# Substitutions in a minibinder against rat maleylacetoacetate isomerase

The starting design was a 68-residue minibinder with three helices, set against the GST C-terminal domain of maleylacetoacetate isomerase from Rattus norvegicus. All structures and outcomes here came from computation, and no affinity was measured.

Target sequence: DPQKRAIVRMISDLIASGIQPLQNLSVLKQVGQENQMPWAQKAITSGFNALEKILQSTAGKYCVGDEVSMADVCLAPQVANAERFKVDLSPYPTISHINKALLALEAFQVSHPCRQPDTPA

Starting binder sequence: SIRRLFRKYRSESSVAILFAIVAFRLFKRAGFVSPEFDREGRRIISMMIRNALPPGEQEDAFRALRSI

Folding the sequences together gives this model.
Amino acid sequence: DPQKRAIVRMISDLIASGIQPLQNLSVLKQVGQENQMPWAQKAITSGFNALEKILQSTAGKYCVGDEVSMADVCLAPQVANAERFKVDLSPYPTISHINKALLALEAFQVSHPCRQPDTPA
Amino acid sequence: SIRRLFRKYRSESSVAILFAIVAFRLFKRAGFVSPEFDREGRRIISMMIRNALPPGEQEDAFRALRSI
């Protein structure tokens, strides 16, 4: 399954190296407080534009076919972060469908920041 | 614990990385992991930590990853 492994690695690296560092705290401090939201939004939309096209050819139920991989472990936190930066996700239906499927899984529900146990009932 | 780190480090990058760490741990516990998934997960999360967190937060995040 080397071809799936390479695809999983490519998607994981795109998110972890191409999107996440540009939205990190060190970069945001360098651009100034009033520029942080537009900067993060631009980085995320640039990355999601490319990622959406890749996923159209690789996705099944999840990022690569129907089995969870590290690509999915990278994707769900990035979508949550996109939402925190108020990125409009309507242009990214493939990303959104995969994220919805992932959030149905217990591992992703439990780990999601909004679902931590200290939330009142 | 990881939940304490979520409360301590509230930047968007810290939350996303901690989310990835917790999800990685839970998938390992559920038995959904090959040795390859474990290696790639540690590589990618380590890269996120080094690239996205200030040095003061990195030690806590690496400690959380190592506990997995």

Binder helices 2 and 3 formed most of the interface. On helix 2, Phe19 sat among target residues that included Pro77, Phe108 and Pro113, while Leu26 and Phe27 lay against the target's Ala107. On helix 3, Phe37 and Ile44 met the target's Met70, and Glu36, Glu40 and Arg43 formed salt bridges with the target's Arg5, Arg9 and Asp13, respectively.

Each trial made one substitution in the best design so far, called the reference.

## Trial 1: R43W

The R43W variant was compared with the starting design, and its predicted binding was judged far worse. On binder helix 3, Arg43 had paired with the target's Asp13 while lying close to the like-charged Arg9. With tryptophan, the binder could not be placed reliably, so there were no new contacts to interpret. One possibility is that the bulky, rigid ring fitted poorly beside these charged residues.

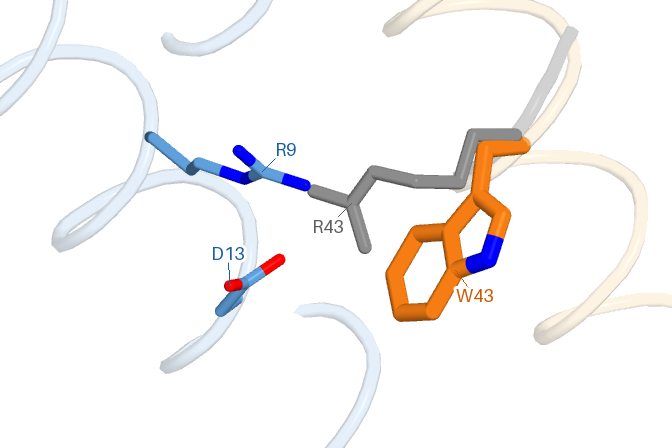
R43W laid onto the earlier design's pose, with the old side chain in gray, the new one in orange, and target Arg9 and Asp13 in blue. These views use one predicted model apiece and draw its polar contacts as dashes; the text follows the consensus of the predictions, so the two can differ.

## Trial 2: F27L

With F27L included, the binder was predicted to outbind the reference by a wide margin. At this helix 2 position, leucine touched the same target residues as phenylalanine had: Val68, Ala107 and Phe108. Elsewhere, binder Glu12 gained a salt bridge to the target's Arg84, while binder Phe6 and Ala16 lost contact with the target's Gln116 and Asn81, respectively.

The contacts alone did not explain so large a gain, but a smaller, more flexible nonpolar side chain may have let the helix settle better against this hydrophobic patch. F27L was carried forward.

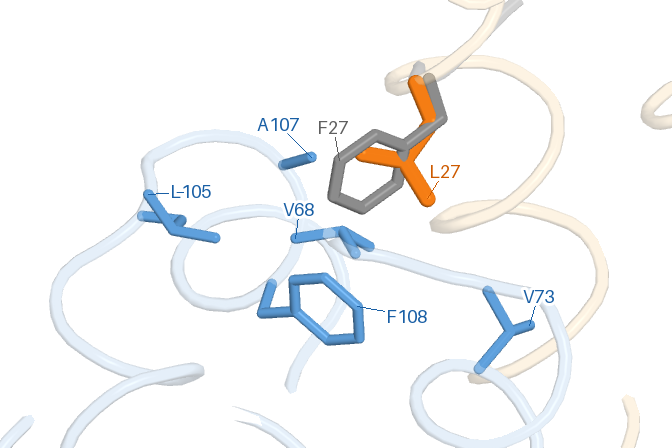
F27L with target Val68, Val73, Leu105, Ala107 and Phe108.

## Trial 3: L26V

The L26V variant's modelled binding paralleled that of the reference. Both leucine and valine reached from binder helix 2 to the target's Ala107 and Val110, which suggested that the shorter side chain covered this nonpolar spot adequately. A tie left the reference unchanged, so Leu26 stayed.

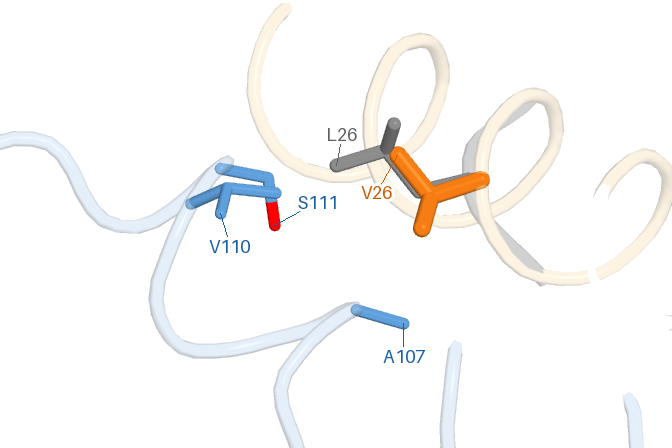
L26V beside target Ala107, Val110 and Ser111.

## Trial 4: A52N

By the model's reckoning, the A52N variant was as good a binder as the reference. Ala52, on binder helix 3, had only grazed the target's Gln20, Pro21 and Asn24. Asparagine rested more fully against Gln20 and Pro21, but its amide found no hydrogen bond there, which may be why the added contact brought no advantage. Alanine was retained.

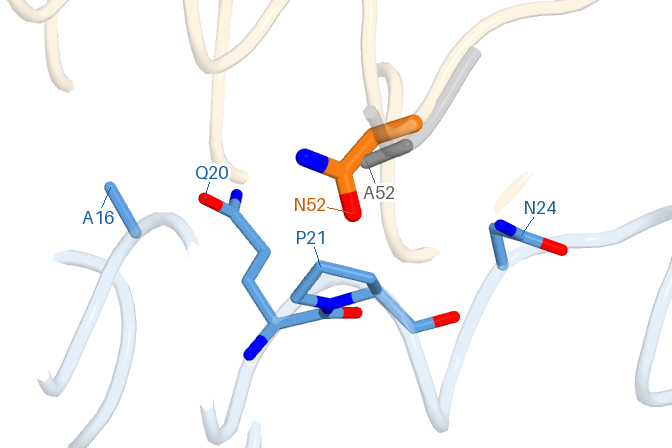
A52N near target Ala16, Gln20, Pro21 and Asn24.

## Trial 5: A23R

A23R seemed to diminish predicted affinity sharply. Ala23, on binder helix 2, had sat directly against the target's Phe108, and the arginine variant yielded no dependable bound arrangement. Probably a space suited to a methyl group could neither hold a long side chain nor satisfy its charge. The substitution was dropped.

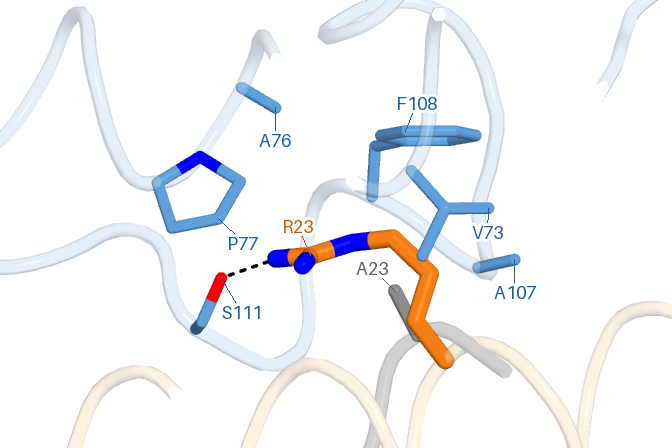
A23R among target Val73, Pro77, Phe108 and Ser111.

## Trial 6: E12P

Once E12P was made, recognition of the target was predicted to improve. Glu12, near the start of binder helix 2, had touched the target's Arg84 and Phe85 and formed a salt bridge with the former. Proline gave up the bridge but kept both neighbours, reached the target's Leu28, and made a backbone hydrogen bond to its Asn81. Binder Arg10 also gained a backbone hydrogen bond to the target's Arg84, and binder Ile17 met the target's Gln20.

Proline restricts the backbone and is often comfortable in a helix's first turn, so it may have held this segment in a shape that favored those bonds. E12P joined F27L in the reference.

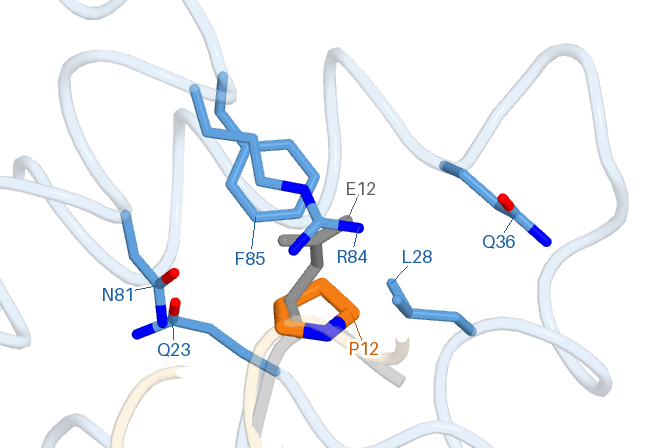
E12P with target Leu28, Asn81, Arg84 and Phe85.

## Trial 7: R7S

When the R7S variant was weighed against the reference, its computed binding was judged equivalent. Neither arginine nor serine at this helix 1 position made a lasting contact with the target, so the lost length and charge apparently mattered little. Arg7 remained.

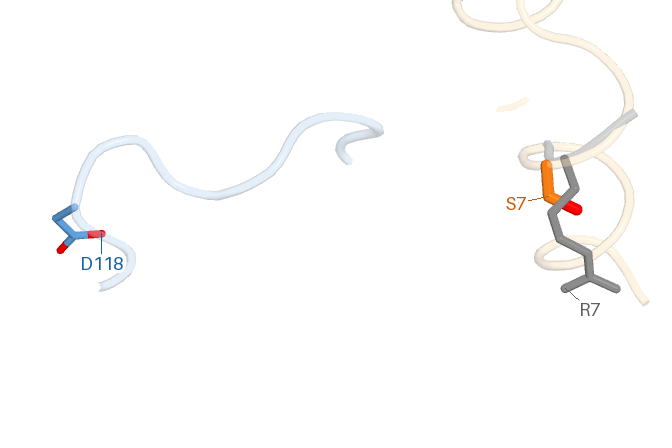
R7S shown with target Asp118.

## Trial 8: M47Q

Carrying M47Q, the binder was expected to track the reference closely. Met47, on binder helix 3, had leaned on the target's Asp13, whereas glutamine hydrogen-bonded to its Ser17. A polar group must give up bonds with water to make one across an interface, so the exchange may have been roughly even. It was not adopted.

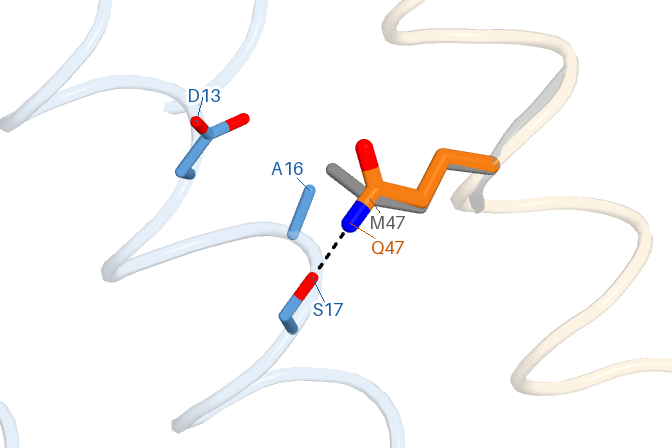
M47Q beside target Asp13, Ala16 and Ser17.

## Trial 9: G41A

The G41A variant's predicted binding matched that of the reference. Gly41, on binder helix 3, had scarcely reached the target's Met70, and alanine's methyl group made fuller contact. Binder Phe37 also gained the target's Val73, but binder Ile17, Phe24 and Met47 lost their contacts with the target's Gln20, Met70 and Asp13, respectively. Gains and losses plausibly cancelled, and glycine stayed.

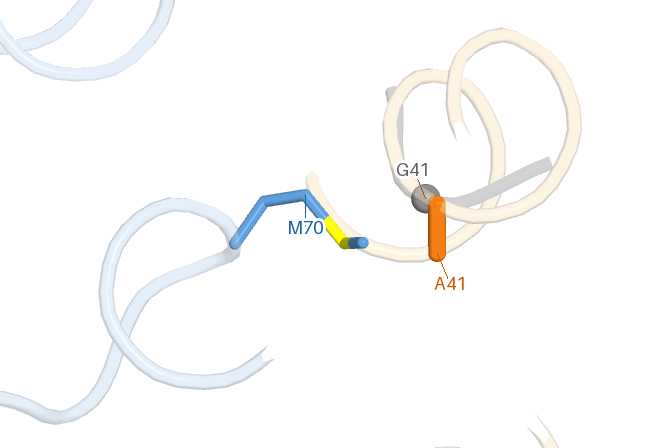
G41A next to target Met70.

## Trial 10: R43E

The model rated the R43E variant about as strong a binder as the reference. Reversing the charge moved this residue's salt bridge from the target's Asp13 to its Arg9 and ended the close approach of two positive charges. Binder Ile44 also came against that arginine, but binder Glu40 lost its own bridge to it. One glutamate appeared simply to replace another as the partner, and Arg43 was kept.

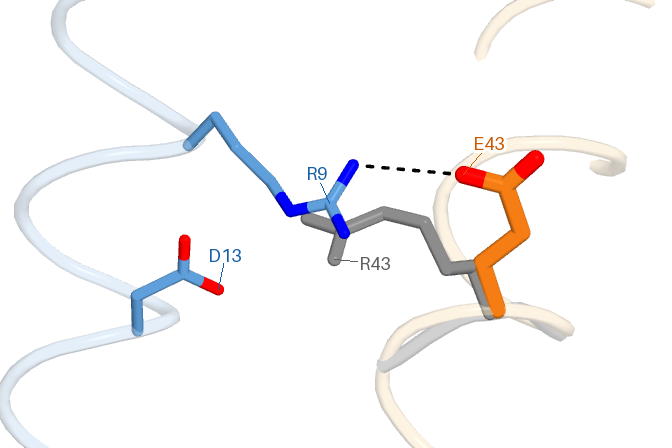
R43E with target Arg9 and Asp13.

## Trial 11: N51H

N51H appeared to leave computed affinity intact. Like asparagine, histidine at this helix 3 position lay against the target's Pro21, and it added a backbone hydrogen bond to the target's Asn24. Meanwhile, binder Met47 shifted from the target's Asp13 to its Ala16, and binder Ile17 lost the target's Gln20. These shifts may have offset the new bond, and the reference stood.

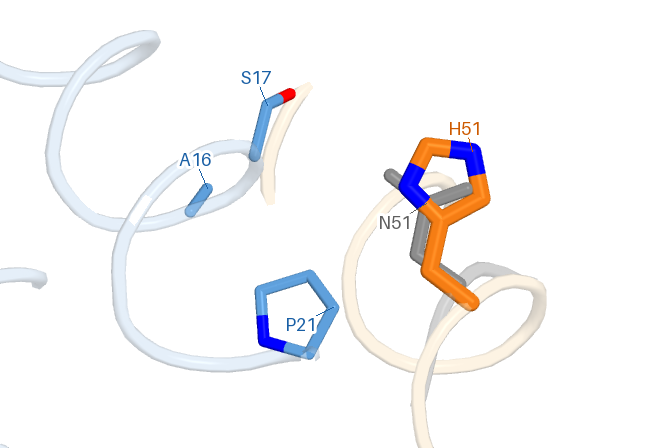
N51H near target Ala16, Ser17 and Pro21.

## Trial 12: M47L

With M47L made, recognition of the target was predicted to continue essentially unaltered. Where binder Met47 had rested on the target's Asp13, leucine only brushed that residue and the target's Ala16 and Ser17. Together with the glutamine result, this suggested that position 47 contributed little. Methionine stayed.

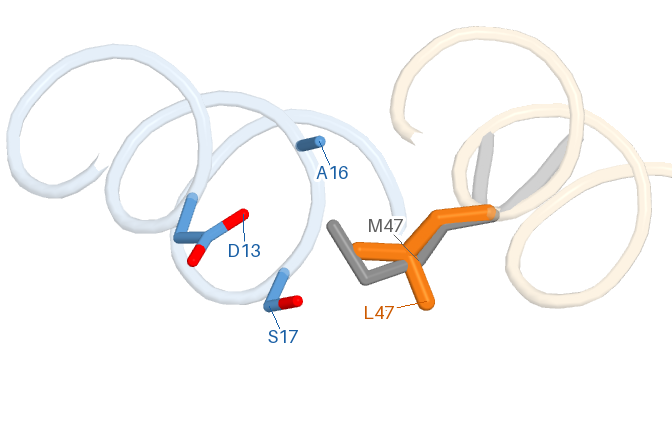
M47L beside target Asp13, Ala16 and Ser17.

## Trial 13: R43I

The R43I variant was set against the reference, and its predicted binding was judged about the same. Isoleucine lost the salt bridge to the target's Asp13, but it also removed the like charge near the target's Arg9, which it hardly touched. Arg43 was again retained.

Since positive, negative and nonpolar side chains all served here, the large loss with tryptophan more likely reflected size or shape than a missing salt bridge.

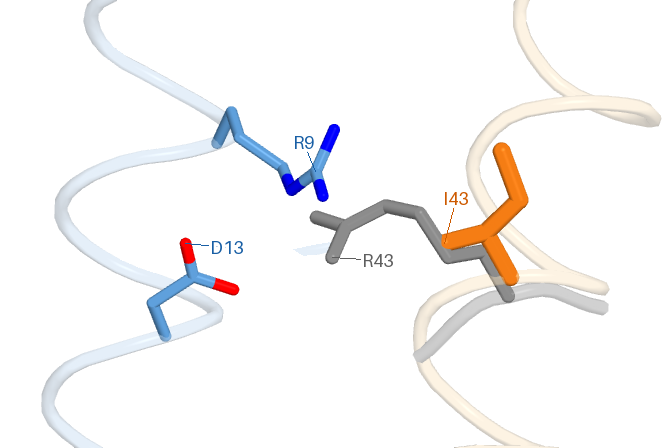
R43I with target Arg9 and Asp13.

## Trial 14: A52G

With A52G in place, the binder was expected to keep level with the reference. Binder Ala52 had made glancing contact with the target's Gln20 and Asn24, and glycine skimmed only the latter. Neither enlarging nor removing this side chain had much effect, as would suit a position at the rim of the interface. Alanine remained.

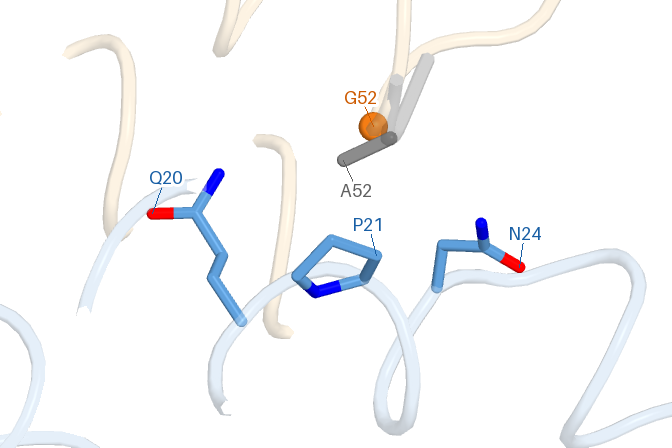
A52G near target Gln20, Pro21 and Asn24.

## Trial 15: F6R

The F6R variant's modelled binding outperformed that of the reference. Phe6, on binder helix 1, had lain against the target's Pro113 and Gln116. Arginine instead hydrogen-bonded to the backbone of the target's Ser111. Binder Ala16 and Phe32 gained contacts with the target's Pro77 and Val68, while binder Pro12 and Phe37 lost those with its Leu28 and Ser69.

The target's Ser111 lies at the end of a helix, where backbone carbonyls often lack partners, so a long hydrogen-bond donor may have suited the site better than an aromatic ring. F6R was carried forward with E12P and F27L.

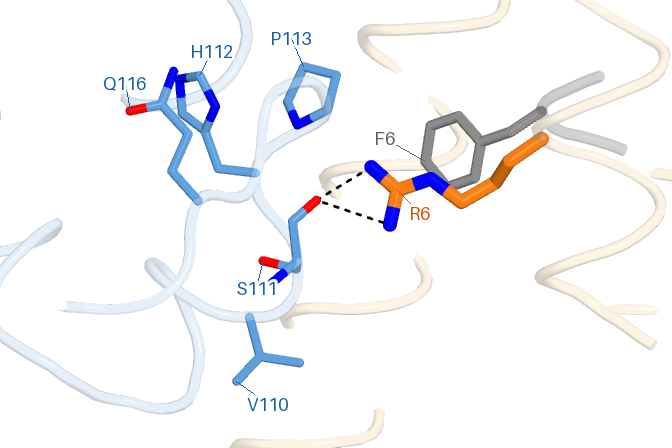
F6R with target Ser111, His112, Pro113 and Gln116.

## Trial 16: A23D

By the model's estimate, the A23D variant was a far weaker binder than the reference. Aspartate kept alanine's contact with the target's Phe108 and added a hydrogen bond to its Ser111, and binder Ser11, Pro12 and Ser13 picked up contacts too. However, binder Phe19 lost the target's Ala80 and Phe108, and binder Ala16 lost the target's Pro77.

Burying a charge and disturbing the nonpolar packing probably cost more than the new contacts returned. Side chains of both charges had now fared badly at this position, and Ala23 was kept.

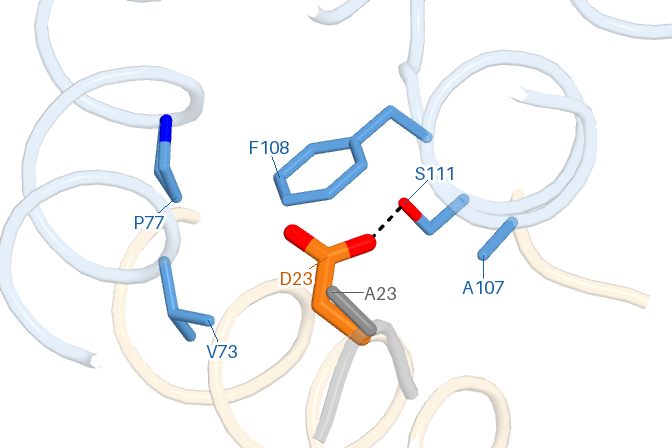
A23D among target Val73, Pro77, Phe108 and Ser111.

## Trial 17: V22E

V22E seemed to preserve predicted affinity. Glutamate, like valine, reached from binder helix 2 to the target's Ser111, and binder Phe37 regained the target's Ser69. Position 22 therefore accepted a charge where its neighbour had not, perhaps because the carboxylate could stay in water. The reference kept valine.

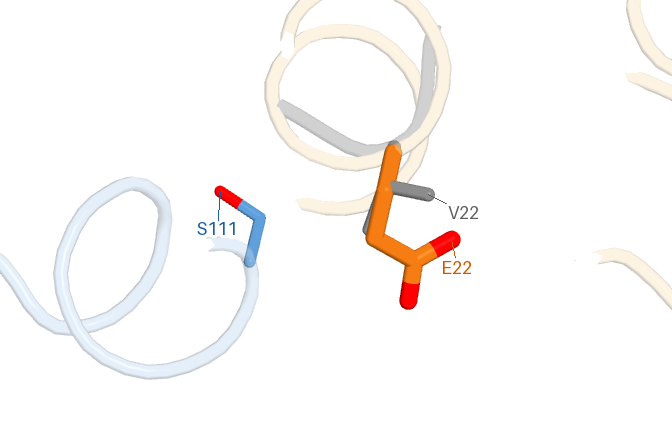
V22E next to target Ser111.

## Trial 18: A16Q

After A16Q was made, computed recognition of the target stayed much the same. Binder Ala16, on helix 2, had touched the target's Pro77. Glutamine extended that packing to the target's Gln20, Gln78 and Asn81 and hydrogen-bonded to its Gln23, Gln78 and Asn81, while binder Met48 lost the target's Cys74. The cost of stripping water from these polar groups may have absorbed the benefit. The substitution was not adopted.

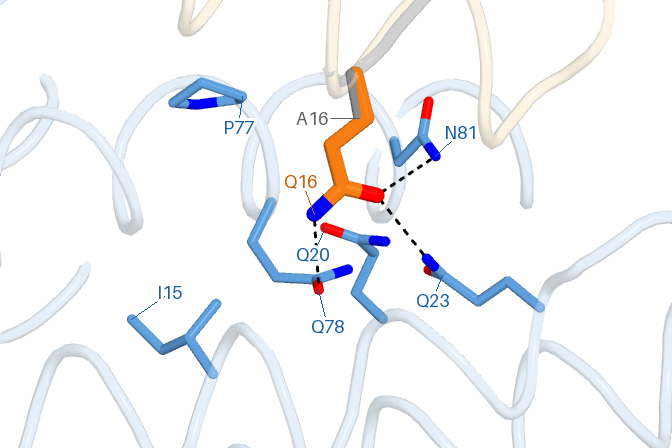
A16Q with target Gln20, Gln23, Pro77, Gln78 and Asn81.

## The final design and what the target wants

The best design combined F27L, E12P and F6R. It was predicted to bind far better than the start, with a confidently modelled interface.

Final binder sequence: SIRRLRRKYRSPSSVAILFAIVAFRLLKRAGFVSPEFDREGRRIISMMIRNALPPGEQEDAFRALRSI

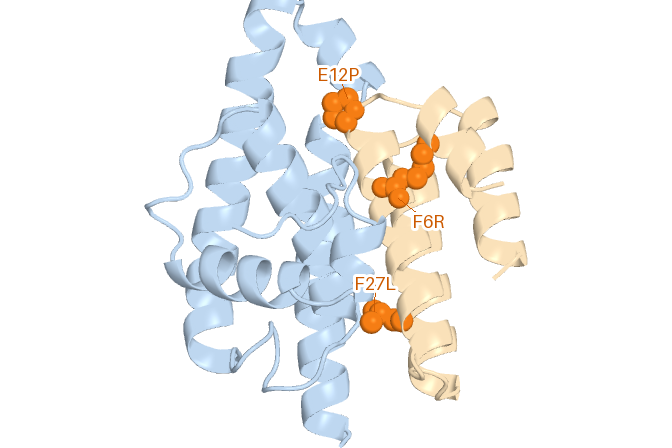
The whole final complex, with the target in pale blue, the binder in pale orange, and the F6R, E12P and F27L side chains as orange spheres.

The predictions favored a nonpolar core on binder helix 2: Phe19 among the target's Pro77, Phe108 and Pro113, a small alanine at 23, and leucine rather than phenylalanine at 27. Binder Phe24, Phe37, Ile44 and Ile45 covered the target's Met70, while binder Glu36 and Glu40 paired with its Arg5 and Arg9. These six residues and Phe19 were never varied, so their importance was inferred from contacts alone.

Around that core, the predictions favored proline at binder position 12 and arginine at 6, each accompanied by hydrogen bonding that involved backbone atoms. They were indifferent to the substitutions tried at 7, 16, 22, 26, 41, 47, 51 and 52, even where contacts were added, and to the charge at 43. They weighed strongly against tryptophan at 43 and against larger, charged side chains at 23, facing the target's Phe108.